The target was a cupin from Alphaproteobacteria, a protein with a fold built from β-strands. The sequence used may represent one domain of it.

Target sequence: MAEQQYAKSGKPLGPIGTTILFENEHIRVWDISLPPKGHQPLHEHHHPYLIVPVSEGTSVMRWEDGHERQLVDVPGEVKYREASGGPHELFNLEDTEFKSILVEIKSAGSPK

The site lay across several strands and their adjoining loops. The binder was a 68-residue minibinder, largely helical, with an acidic stretch near its N-terminus.

Starting binder: SSSEDEDEDEFTFDLSDPSSVAEAFERLSEAAKEGNTEKLVETAEELAEILAKNGGDDFLELLRRRRN

Structure prediction before any mutation:
């Protein structure tokens, strides 16, 4: 049964990524694919995660309070992020496709 | 608990350090450069095994200690 998720602000949340490639009780692996100049709607992480860029280029993370963080994506450069940043969205600034792999770490045996 | 402080919660791993975690991340990196989804999934399964054997909290603390 699919449930709509909402931010603390009351705004609806979209999925963490485009496609789930693998999942078990410890990790969930997402493909995140955006078209040129594409946009990933507001979403919120509840697990710490790894980002593994596949495409190169620039992108922007934007939080609900309006602050932004510009990212330089280097293929294969693994980054670690905590889940504590709150809801954000992602903008692909390139005229080429964006692709990254996101590995959620459901550590501490966290079913939640 | 200011959201501004959370911008420092991202870091890139130093893959030159020997460990099973660093080796797994290196394989993730190589699979990503090749665009090899099957290899990415295989390597993610290896990370899941590391988590199962070491406990999630211990694994996360290990990741945080390798911050550059």
């Amino acid at each position: 049964m699919a449930e709509q998720q909402y931010a603390k602000s009351g705004k609806p949340l979209g999925p963490i990524g485009t496609t789930i490639l693998f999942e078990n009780e410890h990790i969930r692996v997402w493909d995140i694919s955006l078209p040129p100049k594409g946009h990933q709607p507001l979403h919120e992480h509840h697990h710490p995660y790894l980002i593994v860029p596949v495409s190169e280029g620039t992108s922007v993370m934007r939080w609900e309070d309006g602050h932004e963080r510009q990212l330089v994506d280097v293929p294969g450069e693994v980054k670690y992020r905590e889940a504590s940043g709150g809801p954000h969205e992602l903008f692909n600034l390139e005229d080429t496709e964006f692709k990254s792999i996101l590995v959620e770490i459901k550590s501490a045996g966290s079913p939640k | 608990s200011s959201s501004e402080d959370e911008d420092e919660d991202e870091f890139t791993f130093d893959l030159s350090d020997p460990s099973s975690v660093a080796e797994a991340f290196e394989r993730l990196s190589e699979a990503a450069k090749e665009g090899n989804t099957e290899k990415l999934v295989e390597t993610a399964e290896e990370l899941a095994e590391i988590l199962a054997k070491n406990g999630g909290d211990d694994f996360l603390e290990l990741l945080r200690r390798r911050r550059n």

On the target, strand residues such as L50, V52, Y80 and I105 formed a hydrophobic surface, bordered by the charged R69, K79, R81 and E82. All structures and outcomes here were computed, so better and poorer refer to predictions, not to measured affinities. Each mutant was made from the reference, the best design up to that point, and compared with it. Swaps always name binder residues.

The first mutant combined E45R and L60Y. E45, in helix 3, lay against the target's F22, while L60, in helix 4, sat among the target's P48, Y80 and I105. The mutant was a much poorer predicted binder and could not be placed reliably on the target. Tyrosine may have been too bulky, or the charge reversal may have been costly; the pair did not separate these possibilities.

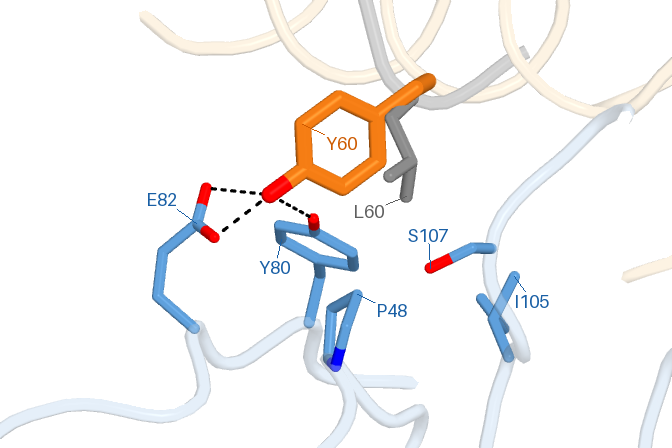
L60Y beside the target's P48, Y80 and I105, with the old side chain in gray, the new one in orange and target residues in blue. Here and below, any dashes link polar atoms that lie close in one sampled model; the description keeps to bonds found in a majority of the models.

R64W replaced a helix 4 arginine that hydrogen-bonded to the target's Y80 and formed a salt bridge with its E82. The result was a far poorer predicted binder, with no dependable binding position. Tryptophan carries no charge to pair with a glutamate, and its rigid ring probably made a poor substitute for a long, flexible side chain.

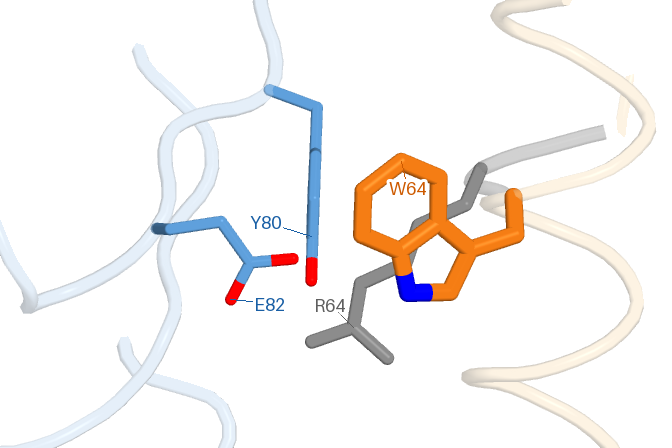
R64W with the target's Y80 and E82.

E10N and K33R were made together. The loop residue E10 formed salt bridges with the target's R69, K79 and R81, and K33 in helix 2 rested on the target's P75 and G76. This too was a much poorer predicted binder, and its placement was uncertain. Losing an acid beside a basic patch seemed a plausible cause, although the larger head group of arginine could also have contributed.

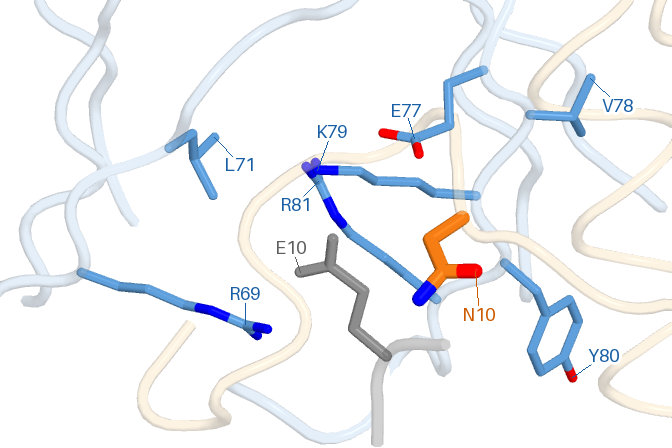
E10N with the target's R69, K79 and R81.

S29E altered a helix 2 serine that lay against the target's G76 and hydrogen-bonded to its backbone. It gave a far poorer predicted binder, for which no convincing complex emerged. A serine hydroxyl can bond to a backbone at close range, whereas glutamate probably brought too much length, and an unwanted charge, to so close an approach.

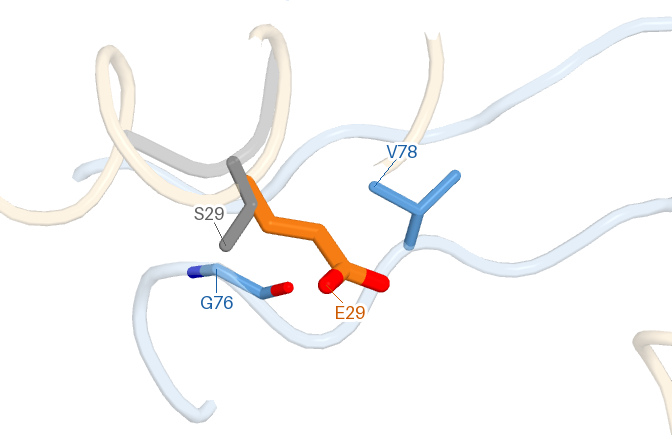
S29E with the target's G76 and V78.

R64I returned to the arginine that engaged the target's Y80 and E82. The mutant was a much poorer predicted binder, again without a reliable position. Since an aromatic and an aliphatic replacement had both fared badly, the likeliest common cause was loss of the arginine's charge and polar bonds.

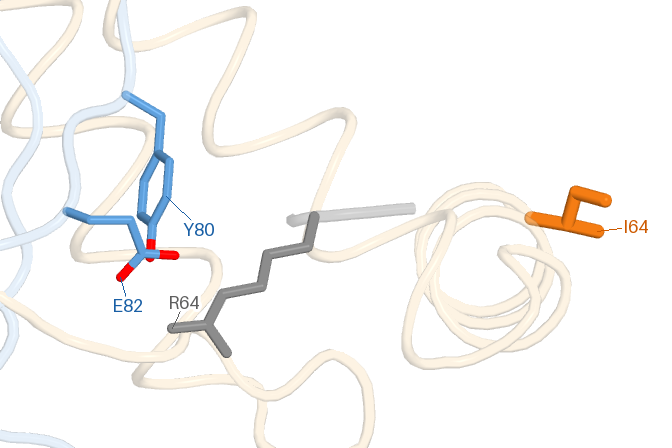
R64I with the target's Y80 and E82.

A32G removed the methyl group from a helix 2 alanine that only grazed the target's V52, P53, V54 and G76. This mutant was a better predicted binder and became the reference. The glycine made similarly faint contacts, now including the target's P75, and the main changes lay elsewhere. The binder's L40 reached the target's V52 and its A44 reached V103, while its K33 and T37 lost their contacts. Glycine usually destabilizes a helix, but here the extra room may have let the binder settle differently against the strands.

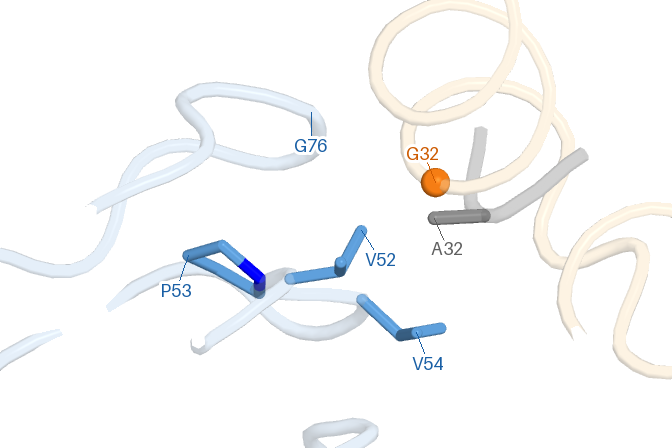
A32G with the target's V52, P53, V54 and G76.

E10N was then tried alone. In the new reference, E10 had no persistent contact with the target. The mutant was about equally good as a predicted binder and was not kept. Asparagine made no lasting contact either, so there was apparently little to lose in this version of the complex.

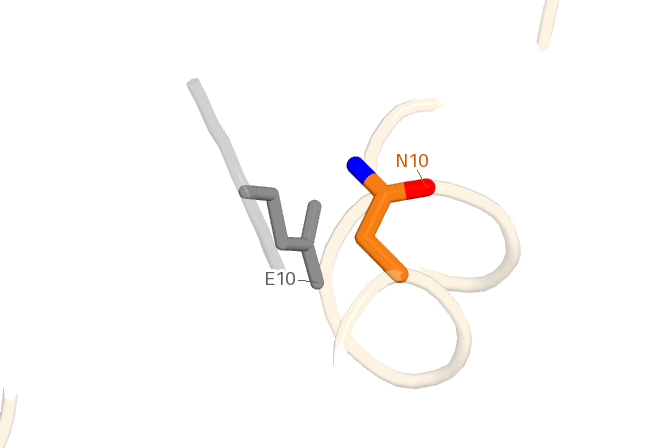
E10N, with no target residue near enough to appear.

The next mutant paired L40Q with R64L. L40, in helix 3, nestled against the target's V52 and I101, while R64 touched its Y80 and retained the salt bridge to E82. A far poorer predicted binder resulted, with no trustworthy placement. Glutamine brought a polar amide to a hydrophobic contact, but the earlier swaps at position 64 suggested that losing the arginine could have been enough.

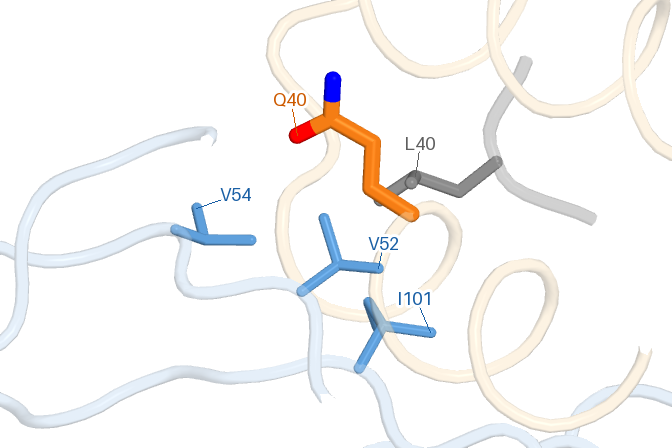
L40Q with the target's V52, V54 and I101.

L51T shortened a helix 3 leucine that contacted the target's H26 and I105. It was a much poorer predicted binder, and its position on the target was unresolved. Threonine is smaller and carries a hydroxyl, so it probably covered the hydrophobic I105 less well.

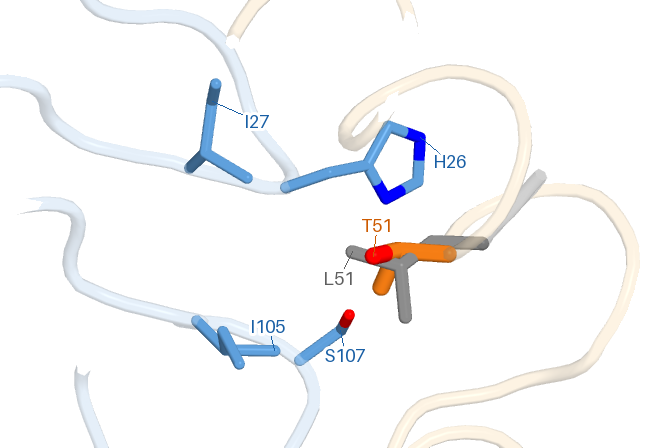
L51T with the target's H26, I27 and I105.

L40E and A52L both fell in helix 3, where L40 met the target's V52 and I101, and A52 met its H26. Together they made a far poorer predicted binder that lacked a credible binding position. Burying a carboxylate against hydrophobic side chains is expensive, and leucine might have crowded the histidine, but neither swap could be blamed individually.

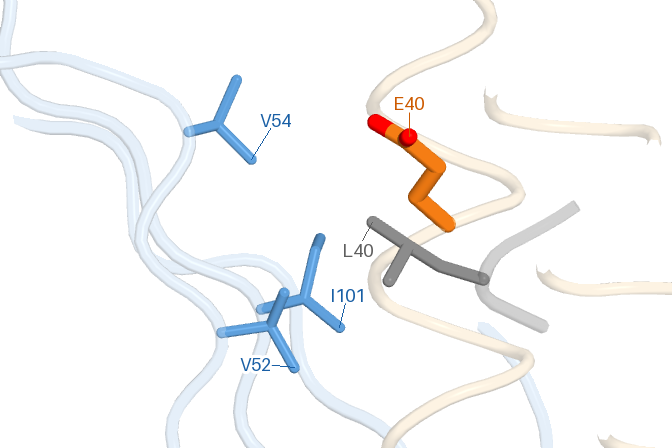
L40E with the target's V52, V54 and I101.

L51I exchanged the leucine touching the target's H26 and I105 for its isomer. The mutant was a much better predicted binder and took over as the reference, retaining A32G. Isoleucine kept the same partners. Farther away, the binder's D7 gained a salt bridge to the target's R69, and its D9 came to rest against E82. Threonine and isoleucine both branch at the β-carbon, so their opposite outcomes suggested that hydrophobic bulk mattered here. The local contacts did not explain why isoleucine surpassed leucine.

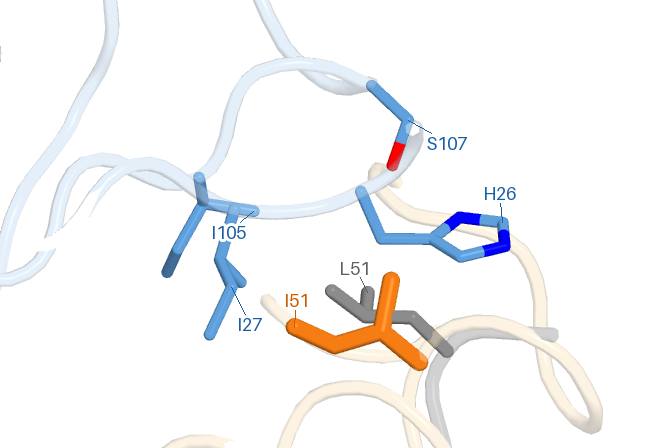
L51I with the target's H26, I27 and I105.

E10N was made again in this reference, where E10 formed salt bridges with the target's K79 and R81. This time it was a poorer predicted binder. Asparagine found no stable partner, the binder's D7 lost the target's R69, and its D9 lost a backbone hydrogen bond to E82. The same swap had been neutral when E10 was disengaged, so its cost seemed to depend on whether there were salt bridges to break.

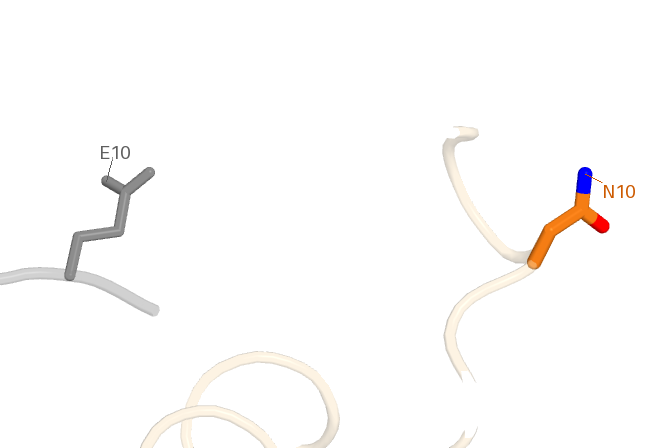
E10N, shown without target residues because none lies close enough.

E10L put a hydrocarbon side chain in place of that glutamate, the partner of the target's K79 and R81. It also yielded a poorer predicted binder. Leucine held no steady contact, the binder's D9 came away from the target's E82, and its T12 left K79. With polar and nonpolar replacements both falling short, the negative charge was probably what helped hold this loop down.

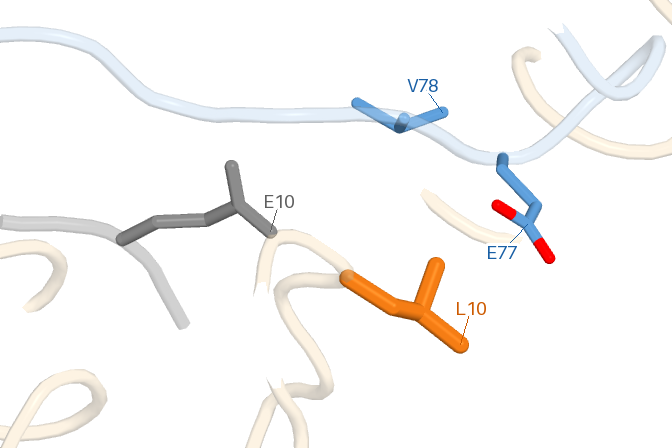
E10L with the target's E77 and V78.

E4D shortened an acidic residue near the binder's N-terminus that merely brushed the target's R69 and Q70. The mutant was neither a better nor a poorer predicted binder, and the reference stood. Aspartate made no sustained contact. The salt bridge from the binder's D7 to the target's R69 also disappeared, suggesting that it was dispensable.

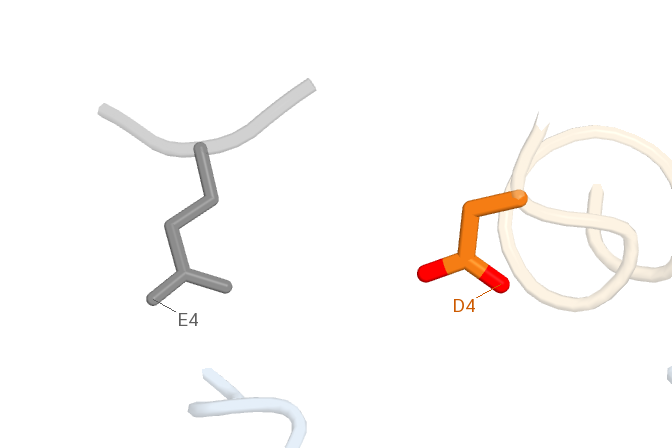
E4D, with no target residue within drawing range.

E4R reversed the charge at the same position, on the fringe of the target's R69 and Q70. It was a comparable predicted binder and was set aside. Arginine likewise had no regular partner. Tolerance of either charge implied that position 4 lay outside the working interface.

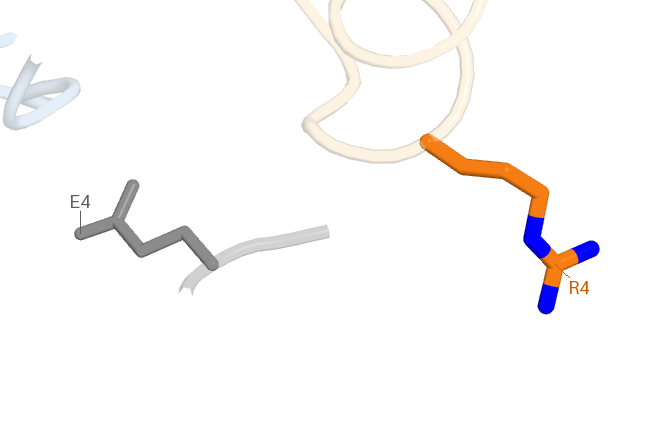
E4R, with no target residue close enough to show.

F11M changed a loop phenylalanine that leaned on the target's Y80 and shared a backbone hydrogen bond with it. The outcome was a poorer predicted binder. Methionine maintained neither interaction, and the binder's D7 and T12 lost the target's R69 and K79, respectively. Although methionine has the same backbone groups, the aromatic ring may have been needed to hold them in position for bonding.

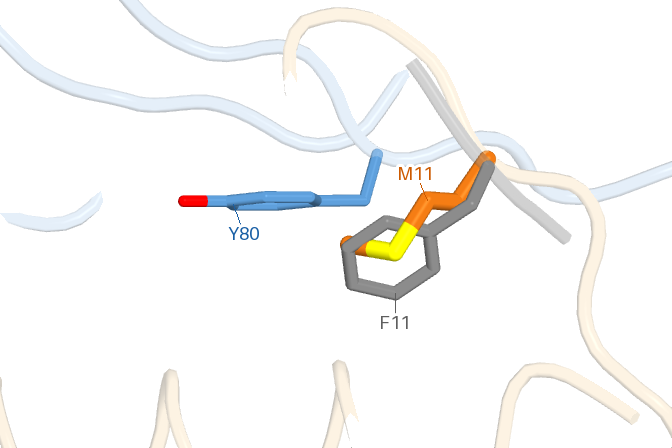
F11M with the target's Y80.

F13V and L60I were combined. The loop residue F13 touched the target's L50, V78, K79 and Y80, while L60 contacted its P48, Y80, I105 and A108. This mutant was a far better predicted binder and became the reference. Valine had no consistent target contact, and isoleucine kept P48, Y80 and I105 but not A108. The binder's T12 left the target's K79, and its R64 lost the hydrogen bond to Y80 while keeping the salt bridge to E82. These losses did not explain the gain. The surfaces may have fitted together with less strain, but neither swap was tested alone.

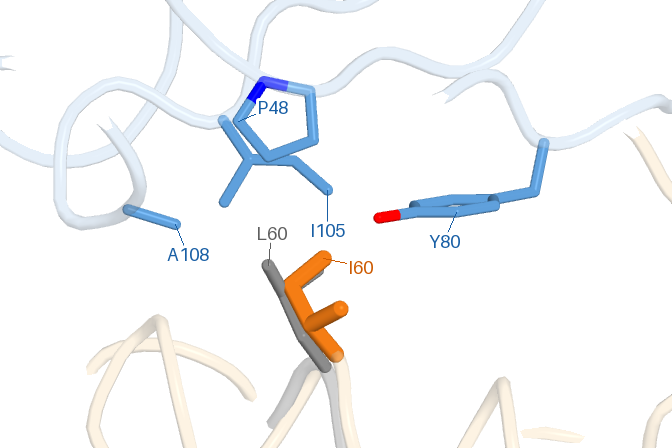
L60I with the target's P48, Y80, I105 and A108.

The best design overall therefore carried F13V, A32G, L51I and L60I. It was a much better predicted binder than the starting design, and its interface was modelled with confidence.

Final binder: SSSEDEDEDEFTVDLSDPSSVAEAFERLSEAGKEGNTEKLVETAEELAEIIAKNGGDDFIELLRRRRN

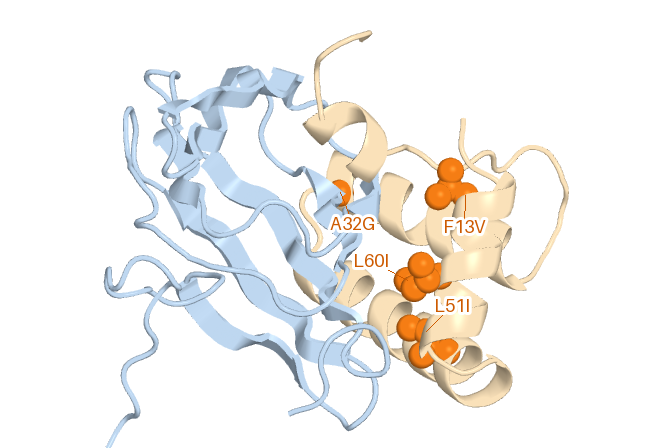
The final complex, with the target in pale blue, the binder in pale orange and the side chains that differ from the start as orange spheres.

Against this target, the predictions favored a closely fitted hydrophobic center. The binder's F25, L28, L40 and A44 covered the target's L50, V52, V78, I101 and V103, with V41, E45 and A48 extending the interface to the target's L21, F22 and I27. Around the target's I105 and Y80, the binder presented I51, F59, I60 and L63. Isoleucine was preferred at position 51, whereas its benefit at 60 was seen only together with valine at 13. Beside the target's G76, small residues were favored: serine at 29 for its hydrogen bond, and glycine at 32.

At the edge, the predictions favored an aromatic residue at binder position 11 against the target's Y80, an acid at 10 facing its K79 and R81, and arginine at 64 paired with its E82. Position 4 accepted either charge. They argued against hydrophobic replacements for R64, a long acidic side chain at 29 and a small polar one at 51. Polar residues at 40 and tyrosine at 60 also looked unfavorable, though that evidence came only from paired swaps.